Biochemist: Which surface of the target does this antibody cover?

Structural biologist: A mostly helical patch, with adjoining loops, on molt-inhibiting hormone from the crab Cancer pagurus. It presents aromatic and aliphatic side chains alongside several charged ones.

Biochemist: The target sequence is: RVINDDCPNLIGNRDLYKKVEWICEDCSNIFRNTGMATLCRKNCFFNEDFLWCVYATERTEEMSQLRQWVGILGAGRE

The starting Fv, numbered sequentially along each chain, is: VH: QVQLVQSGAEVKKPGASVKVSCKAFGYTSTDDIFHWVRQAPGQGLEWVGWIWMEDDFIRYAQKFQGRVTMTRDTSISTAYMELSRLRSDDTAVYYCARTRLHRISEFDSWGQGTMVTVSS VL: DIQMTQSPSSVSASVGDRVTIACQASQYVKNELNWYQQRPGKAPQLLIYKASTLQSGVPSRFSGSGSGTDFTLTINSLQPEDFATYYCQQSASSSRTFGGGTKLEIK

The two are predicted to dock like this:
């Protein structure tokens, strides 16, 4: 499984990383596009492709929690 | 349920910039995503990009990278598109369109269009 | 980017005819394919989203089908108000791409 170097607060939060990253893997599988998961992970998931993948995996009701988790993973970023 | 009203027509010279506005009236939300789509005379529709009102996430079509800037002012429910270094082939009607977060694929509301003419 | 190829570019038809318009994506888009109608001098209007779901207020003579890469818009029993240009549009990524359009003209 790919570790995203863009997440400064990954240590201690690997469970959150896996949960968020599964959205990107699911999205890539749904559209049979392996490059989509890479775009989705960019900037520790703080990007427009992640937003679209949350929609595409039918998880928009979880958006608030997902954004909190993304915020935790990115903590300490300037 | 929402009405999108765009700024008026513009005539510009090559090399100038233009900024088009799109104001939303009626039911609006910071979850709304505003798209810009242009149409040159006699031509098809061309997607320019989108901006998400809440988080200022932006995606530009690759063709416009480096020349387009999209901004928004959530306090007045308004999205903006600025296109710089204008060329004659930028002459087009520029539409804004909206999608909602829960249905971000389709454009369910469109502005009336803003004609931008670029001529010497 | 995902390219959308739309055919035919124009079609002439009579009131009452059945018209079929095709749209092909360069990559798998599942059902993330929308159809728009644009009357002369007007902004486009949504007809169909998610390949086959009619937008509210759209007459049932319009239908959409397909998934994956090949999609079809069908207009049964063509009416005078249906003479317009039709566009398909993919939304299978954060960017969007329109087909080249199909102009439907009265015969």
């Amino acid at each position: 499984r790919v570790i995203n170097d863009d997440c400064p607060n990954l240590i201690g939060n690997r469970d959150l990383y896996k949960k968020v990253e599964w959205i990107c893997e699911d999205c890539s599988n749904i559209f049979r596009n392996t490059g989509m998961a890479t775009l989705c992970r960019k900037n520790c998931f703080f990007n427009e492709d992640f937003l679209w993948c949350v929609y595409a995996t039918e998880r928009t009701e979880e958006m608030s929690q997902l954004r909190q988790w993304v915020g935790i993973l990115g903590a300490g970023r300037e | 349920q929402v009405q999108l009203v765009q700024s008026g027509a513009e005539v510009k010279k090559p090399g100038a910039s233009v900024k088009v506005s799109c104001k939303a009236f009626g039911y609006t939300s910071t979850d709304d995503i505003f798209h810009w789509v242009r149409q040159a005379p006699g031509q098809g529709l061309e997607w320019v990009g989108w901006i998400w009102m809440e988080d200022d996430f932006i995606r530009y079509a690759q063709k416009f990278q480096g020349r387009v800037t999209m901004t928004r002012d959530t306090s007045i429910s308004t999205a903006y598109m600025e296109l710089s270094r204008l060329r004659s082939d930028d002459t087009a009607v520029y539409y804004c369109a909206r999608t909602r977060l829960h249905r971000i694929s389709e454009f369910d509301s469109w502005g009336q269009g803003t004609m931008v003419t670029v001529s010497s | 980017d995902i390219q959308m190829t739309q055919s035919p570019s124009s079609v002439s038809a009579s009131v009452g005819d059945r018209v079929t318009i095709a749209c092909q994506a360069s990559q798998y888009v599942k059902n993330e394919l929308n159809w728009y109608q644009q009357r002369p001098g007007k902004a486009p209007q949504l007809l169909i989203y998610k390949a086959s779901t009619l937008q509210s207020g759209v007459p049932s003579r319009f239908s959409g089908s397909g998934s994956g890469t090949d999609f079809t818009l069908t207009i049964n029993s063509l009416q005078p108000e249906d003479f317009a240009t039709y566009y398909c549009q993919q939304s299978a990524s954060s960017s969007r791409t329109f087909g080249g359009g199909t102009k439907l003209e009265i015969k």

Structural biologist: All structures and binding effects here are computed predictions, not experimental findings.

Biochemist: We begin with light-chain E32M/S93N. What do the original residues touch?

Structural biologist: Light-chain Glu32, in CDR-L1, rests against target Phe31, and light-chain Ser93, in CDR-L3, makes a backbone hydrogen bond to target Trp52. The pair is predicted to be damaging, so the start remains the incumbent, our best design so far. Both contacts survive and methionine reaches target Tyr55, while heavy-chain contacts shift; no clear cause emerges.

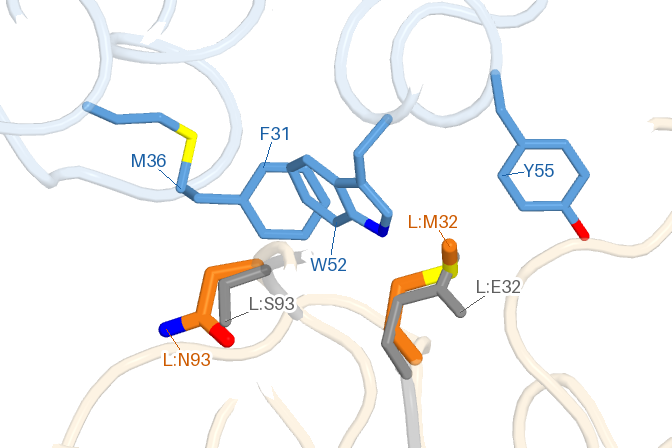
Light-chain E32M/S93N near target Phe31, Trp52 and Tyr55, with old side chains gray, new ones orange and target residues blue. Only one of the repeated predictions is pictured each time, with dashes for its possible hydrogen bonds; a bond that most other predictions lack is treated as absent in the text.

Biochemist: What about heavy-chain W52Y/F57I, in CDR-H2?

Structural biologist: The tryptophan touches target Leu51 and Arg67, and the phenylalanine covers target loop residues Phe46 and Asn47. The design ranks about level and is not kept. Tyrosine hydrogen-bonds to target Arg67 and isoleucine adds target Glu48 and Leu51, but heavy-chain Arg59 loses its salt bridges, perhaps offsetting those gains.

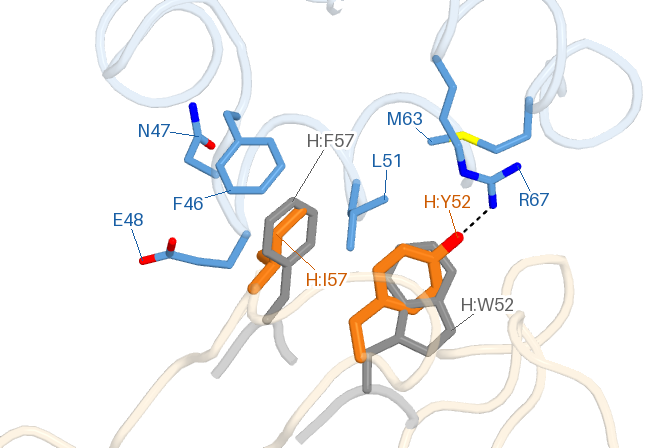
Heavy-chain W52Y/F57I beside target Phe46, Asn47, Leu51 and Arg67.

Biochemist: And heavy-chain W52Y/I104F with light-chain S91A?

Structural biologist: The tryptophan sits as before. Heavy-chain Ile104, in CDR-H3, lies against target Trp52 and Tyr55, and light-chain Ser91 has a backbone hydrogen bond to target Trp52. This combination ranks far higher and becomes the incumbent. Phenylalanine spans target Leu51, Trp52 and Tyr55, tyrosine again bonds to target Arg67, and alanine only grazes target Trp52. The larger ring probably covers this hydrophobic helix face better, though its contribution is not isolated.

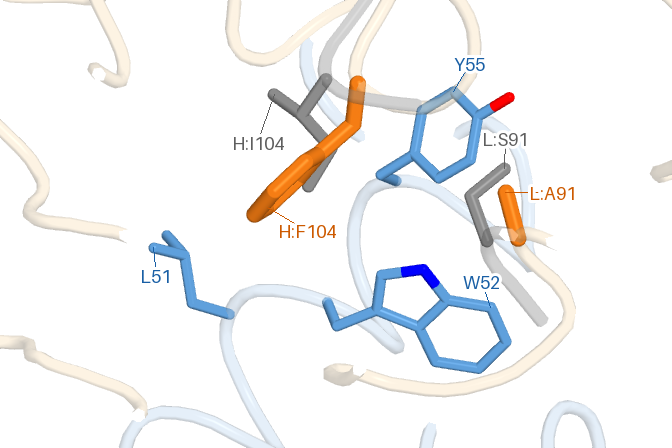
Heavy-chain I104F and light-chain S91A with target Leu51, Trp52 and Tyr55.

Biochemist: From that incumbent, how does light-chain A92V/S93V fare?

Structural biologist: The alanine contacts target Phe31, and the serine has its backbone bond to target Trp52. The mutations are predicted to be severely damaging. That bond persists, and light-chain Val92 touches both rings, but light-chain Lys50 loses its hydrogen bond to target Tyr55. Adjacent branched side chains may crowd the loop.

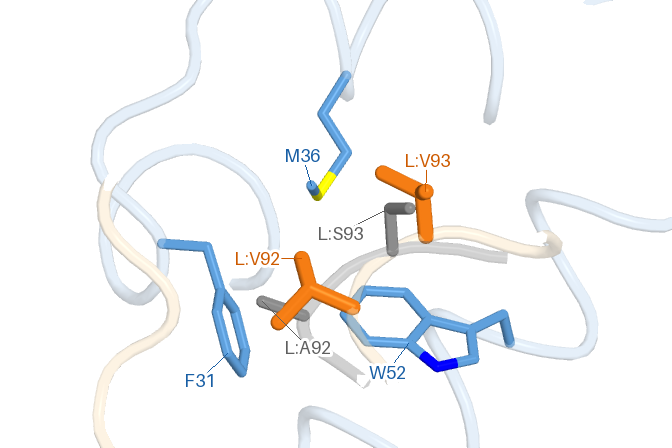
Light-chain A92V/S93V near target Phe31, Met36 and Trp52.

Biochemist: Next is heavy-chain R59N with light-chain Y28W.

Structural biologist: The CDR-H2 arginine leans on target Glu48, and the CDR-L1 tyrosine on target Phe31 and Arg32. These are predicted to be tolerated, without displacing the incumbent. Tryptophan keeps both contacts and hydrogen-bonds to the backbone of target Ile30, while the shorter asparagine hardly reaches target Glu48. Gain and loss may cancel.

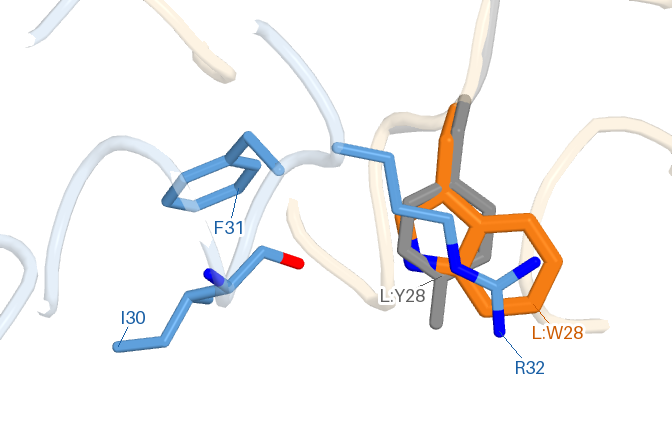
Light-chain Y28W beside target Ile30, Phe31 and Arg32.

Biochemist: What happens with heavy-chain F104V and light-chain A92E?

Structural biologist: The phenylalanine covers target Leu51, Trp52 and Tyr55, and the alanine meets target Phe31. This variant ranks far lower. Its placement on the target is too uncertain to read contacts from. Shrinking one hydrophobic side chain while adding charge near an aromatic ring is a plausible cause.

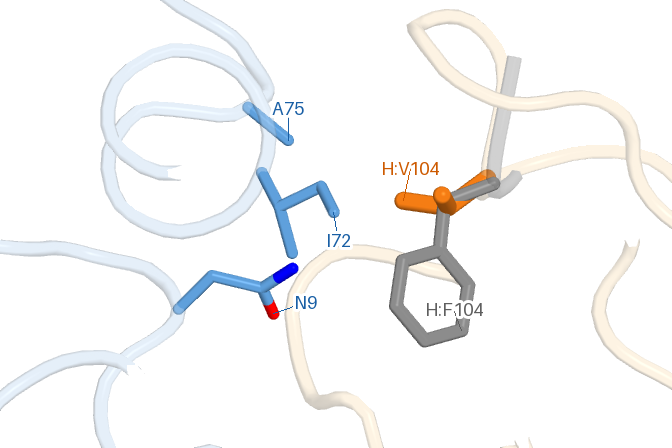
Heavy-chain F104V, with the old binder laid onto the new pose and target Asn9, Ile72 and Ala75 drawn.

Biochemist: How about heavy-chain F57I with light-chain S94P?

Structural biologist: In the incumbent, the phenylalanine touches target Phe46, Asn47, Glu48 and Leu51; the serine hydrogen-bonds to target Asp49 and contacts target Trp52. The ranking hardly moves, so neither is kept. Isoleucine retains target Phe46 and Glu48. Proline lies against target Glu48, Asp49 and Trp52, perhaps compensating for hydrogen bonds lost at light-chain positions 93 and 94.

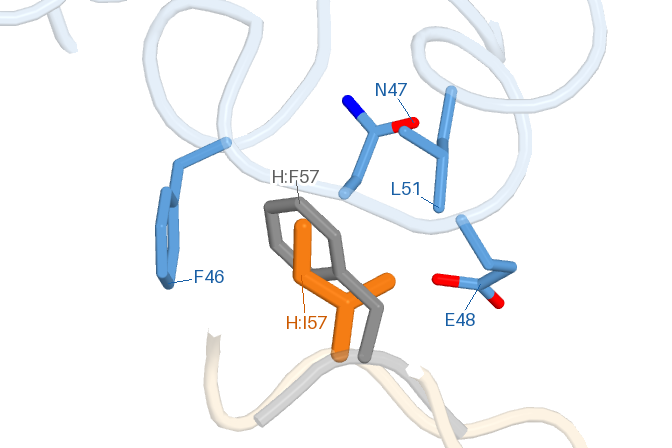
Heavy-chain F57I with target Phe46, Asn47, Glu48 and Leu51.

Biochemist: And light-chain Y28E/S93K?

Structural biologist: The tyrosine rests on target Phe31 and Arg32, and the serine has the backbone bond to target Trp52. The prediction is strongly damaging. Glutamate finds no lasting contact, lysine only brushes target Trp52, and light-chain Lys30 leaves target Ile30 and Phe31. This edge of the interface seems to loosen, possibly for want of an aromatic ring.

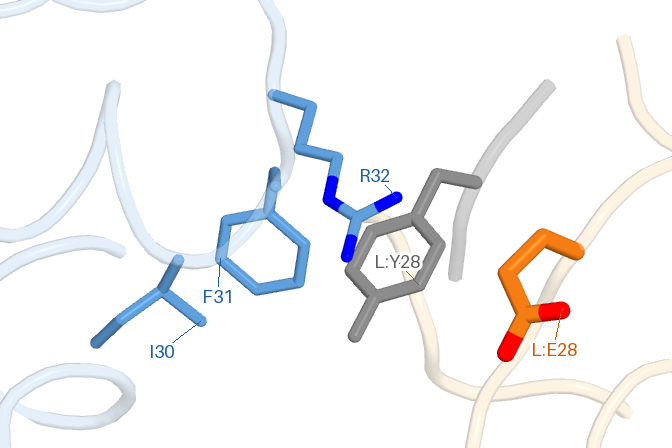
Light-chain Y28E with target Ile30, Phe31 and Arg32.

Biochemist: The next round combines heavy-chain F57I with light-chain A91S/S93N.

Structural biologist: The phenylalanine covers target Phe46 through Glu48, plus Leu51. The alanine grazes target Trp52, to which the serine makes its backbone bond. All three together are predicted to be tolerated, and the incumbent stays. Isoleucine gives up target Leu51, and both new light-chain residues make backbone bonds to target Trp52. Such bonds need no particular side chain, which may explain the tolerance.

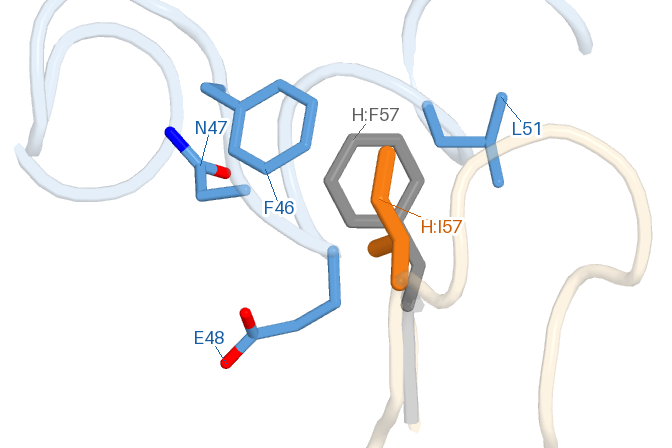
Heavy-chain F57I near target Phe46, Asn47, Glu48 and Leu51.

Biochemist: What of heavy-chain F104V with light-chain A92W?

Structural biologist: These replace the ring on target Leu51, Trp52 and Tyr55 and the methyl beside target Phe31. The design ranks much lower. Valine misses target Leu51. Tryptophan touches target Phe31 and makes a backbone bond to target Trp52, but light-chain Tyr28 loses its hold on that phenylalanine. Bulk in CDR-L3 apparently cannot substitute for bulk in CDR-H3.

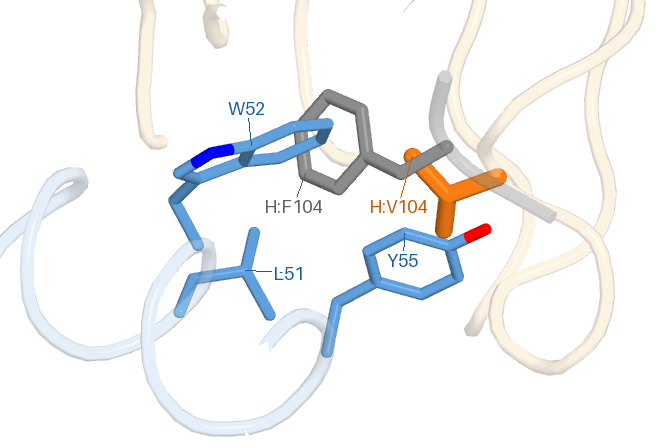
Heavy-chain F104V beside target Leu51, Trp52 and Tyr55.

Biochemist: Suppose heavy-chain F104V comes with light-chain S93M/R96F.

Structural biologist: Besides that same ring, this changes the serine bonded to target Trp52 and an arginine that scarcely reaches it. The set is predicted to be damaging. The new phenylalanine contacts target Trp52 and methionine finds target Met36, but the backbone bond disappears and valine again misses target Leu51. Those losses probably outweigh the new packing.

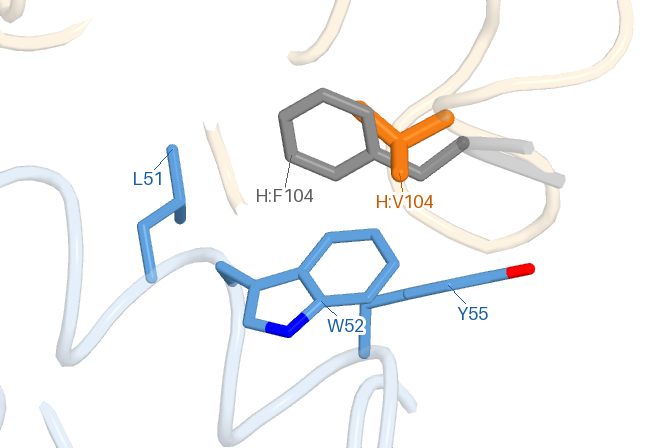
Heavy-chain F104V with target Leu51, Trp52 and Tyr55.

Biochemist: How does heavy-chain R103K/S105G do, in CDR-H3?

Structural biologist: The arginine skims target Tyr55, while the serine sits against it. The pair ranks lower. Both replacements make only glancing contact, and hydrogen bonds to target Tyr55 and Arg67 vanish elsewhere. Glycine may remove useful packing and make the loop too flexible.

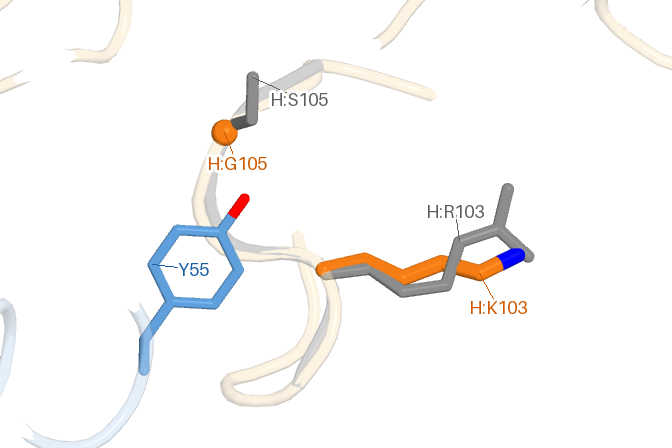
Heavy-chain R103K/S105G around target Tyr55.

Biochemist: Then heavy-chain R59A with light-chain E32Y?

Structural biologist: The arginine touches target Glu48; the glutamate now contacts target Phe31 and hydrogen-bonds to target Tyr55. The predicted effect is neutral, leaving the incumbent in place. Alanine still reaches target Glu48, and tyrosine meets both rings without the hydrogen bond. Aromatic packing may stand in for it.

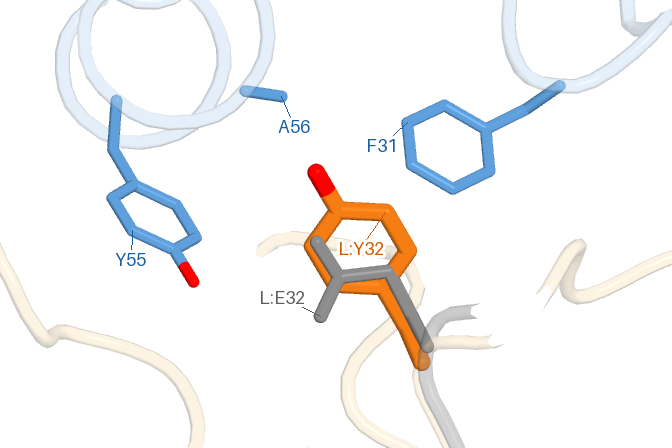
Light-chain E32Y near target Phe31, Tyr55 and Ala56.

Biochemist: And heavy-chain E54W with light-chain A92D?

Structural biologist: The CDR-H2 glutamate lies along target Arg67, and the alanine against target Phe31. This ranks about the same and is set aside. Tryptophan keeps the arginine contact, while aspartate just brushes target Phe31 and Trp52. Negative charge at light-chain position 92 therefore seems acceptable, at least on a short side chain.

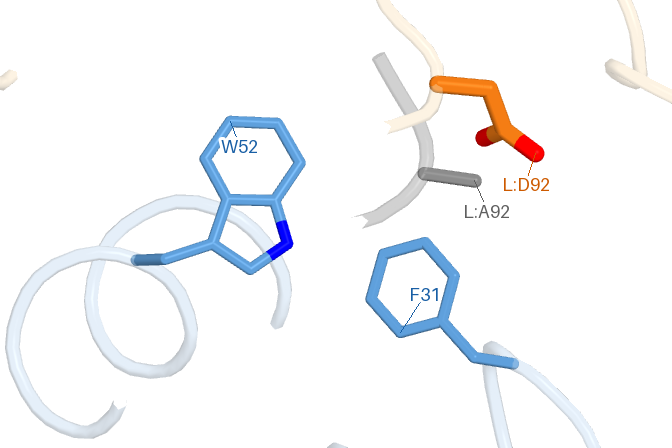
Light-chain A92D beside target Phe31 and Trp52.

Biochemist: What about heavy-chain R59K with light-chain K50I?

Structural biologist: The arginine contacts target Glu48, and the CDR-L2 lysine hydrogen-bonds to target Tyr55. The mutations are predicted to be tolerated but are not carried forward. The new lysine forms a salt bridge with target Asp49, possibly balancing the hydrogen bond that isoleucine cannot make.

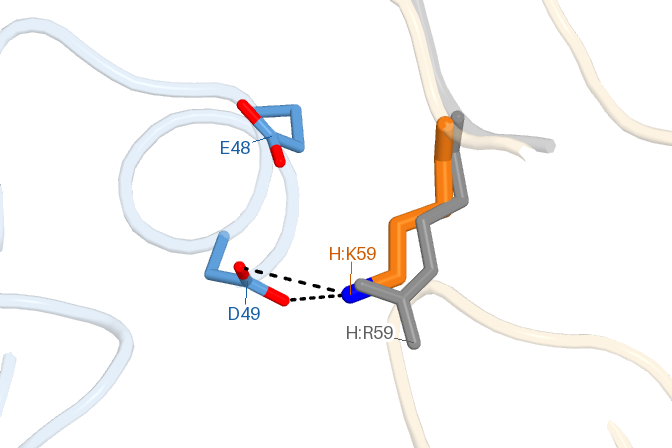
Heavy-chain R59K with target Glu48 and Asp49.

Biochemist: Next comes heavy-chain S105W with light-chain S93V.

Structural biologist: The heavy-chain serine touches target Tyr55, and the light-chain serine has its backbone bond to target Trp52. The variant ranks lower than the incumbent. Both interactions remain and valine adds target Met36, but heavy-chain Phe104 loses target Leu51, and heavy-chain Arg59 approaches the like-charged target Lys42. The added bulk may shift how the antibody sits.

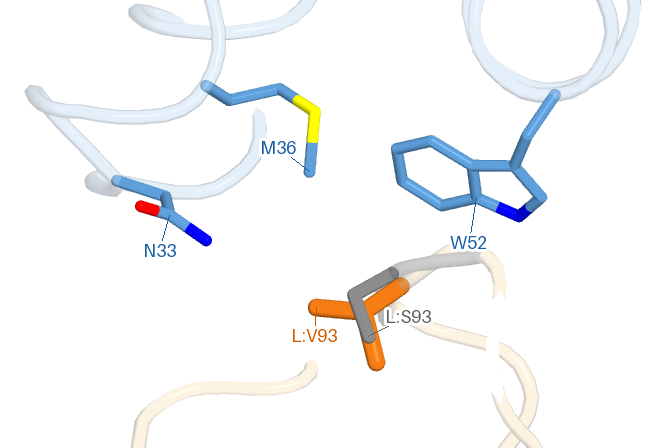
Light-chain S93V near target Asn33, Met36 and Trp52.

Biochemist: How does heavy-chain F57I/R103K compare?

Structural biologist: The phenylalanine contacts target Phe46, Asn47, Glu48 and Leu51, and the arginine skims target Tyr55. The pair is predicted to be slightly advantageous and becomes the incumbent. Isoleucine keeps all but target Leu51, and lysine stays peripheral. Heavy-chain Asp55 gains target Phe46, and light-chain Ala91 a backbone bond to target Trp52. These adjustments may help, although earlier combinations containing F57I rank level.

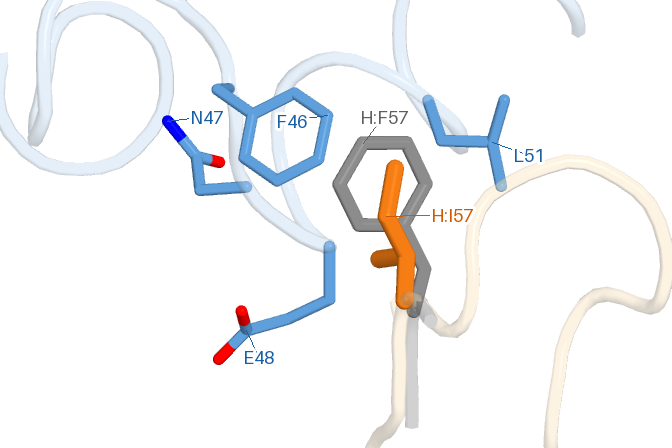
Heavy-chain F57I beside target Phe46, Asn47, Glu48 and Leu51.

Biochemist: And, on that design, heavy-chain T99S with light-chain A92G?

Structural biologist: The CDR-H3 threonine has no persistent target contact, and the alanine touches target Phe31. This ranks slightly higher and is kept. Serine also stays out of contact, and glycine only grazes target Phe31 and Trp52, so the contacts do not explain the gain.

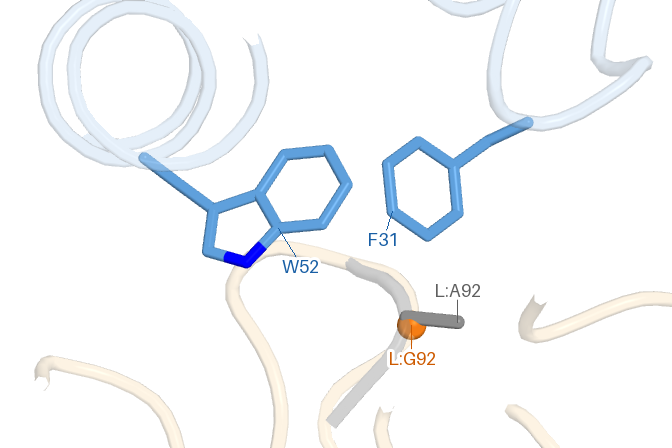
Light-chain A92G with target Phe31 and Trp52.

Biochemist: Which design is best overall?

Structural biologist: That last one, carrying heavy-chain W52Y/F57I/T99S/R103K/I104F and light-chain S91A/A92G. It ranks far higher than the start, with a confidently predicted interface.

Its sequence is: VH: QVQLVQSGAEVKKPGASVKVSCKAFGYTSTDDIFHWVRQAPGQGLEWVGWIYMEDDIIRYAQKFQGRVTMTRDTSISTAYMELSRLRSDDTAVYYCARSRLHKFSEFDSWGQGTMVTVSS VL: DIQMTQSPSSVSASVGDRVTIACQASQYVKNELNWYQQRPGKAPQLLIYKASTLQSGVPSRFSGSGSGTDFTLTINSLQPEDFATYYCQQAGSSSRTFGGGTKLEIK

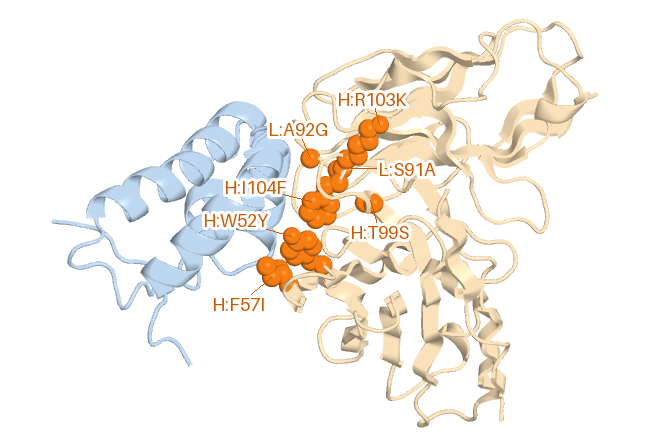
The final complex, with the target pale blue, the binder pale orange and side chains that differ from the start as orange spheres.

Biochemist: So what does this target want from a binder?

Structural biologist: The mutations always come in groups, so individual preferences are inferences. Chiefly, the predictions favor phenylalanine at heavy-chain position 104, across target Leu51, Trp52 and Tyr55, and an aromatic ring at light-chain position 28, against target Phe31 and Arg32. They favor small residues at light-chain positions 91 to 93, with backbone hydrogen bonds to target Trp52. Tyrosine at heavy-chain position 52 suits target Leu51 and Arg67, with acidic neighbors for the arginine, and isoleucine or phenylalanine at heavy-chain position 57 covers target Phe46. Heavy-chain position 59 accepts varied side chains.

The predictions disfavor combinations with valine at heavy-chain position 104, glycine or tryptophan replacing heavy-chain Ser105, or glutamate at light-chain position 28. The same goes for valine, glutamate or tryptophan at light-chain position 92, and valine, lysine or methionine at light-chain position 93.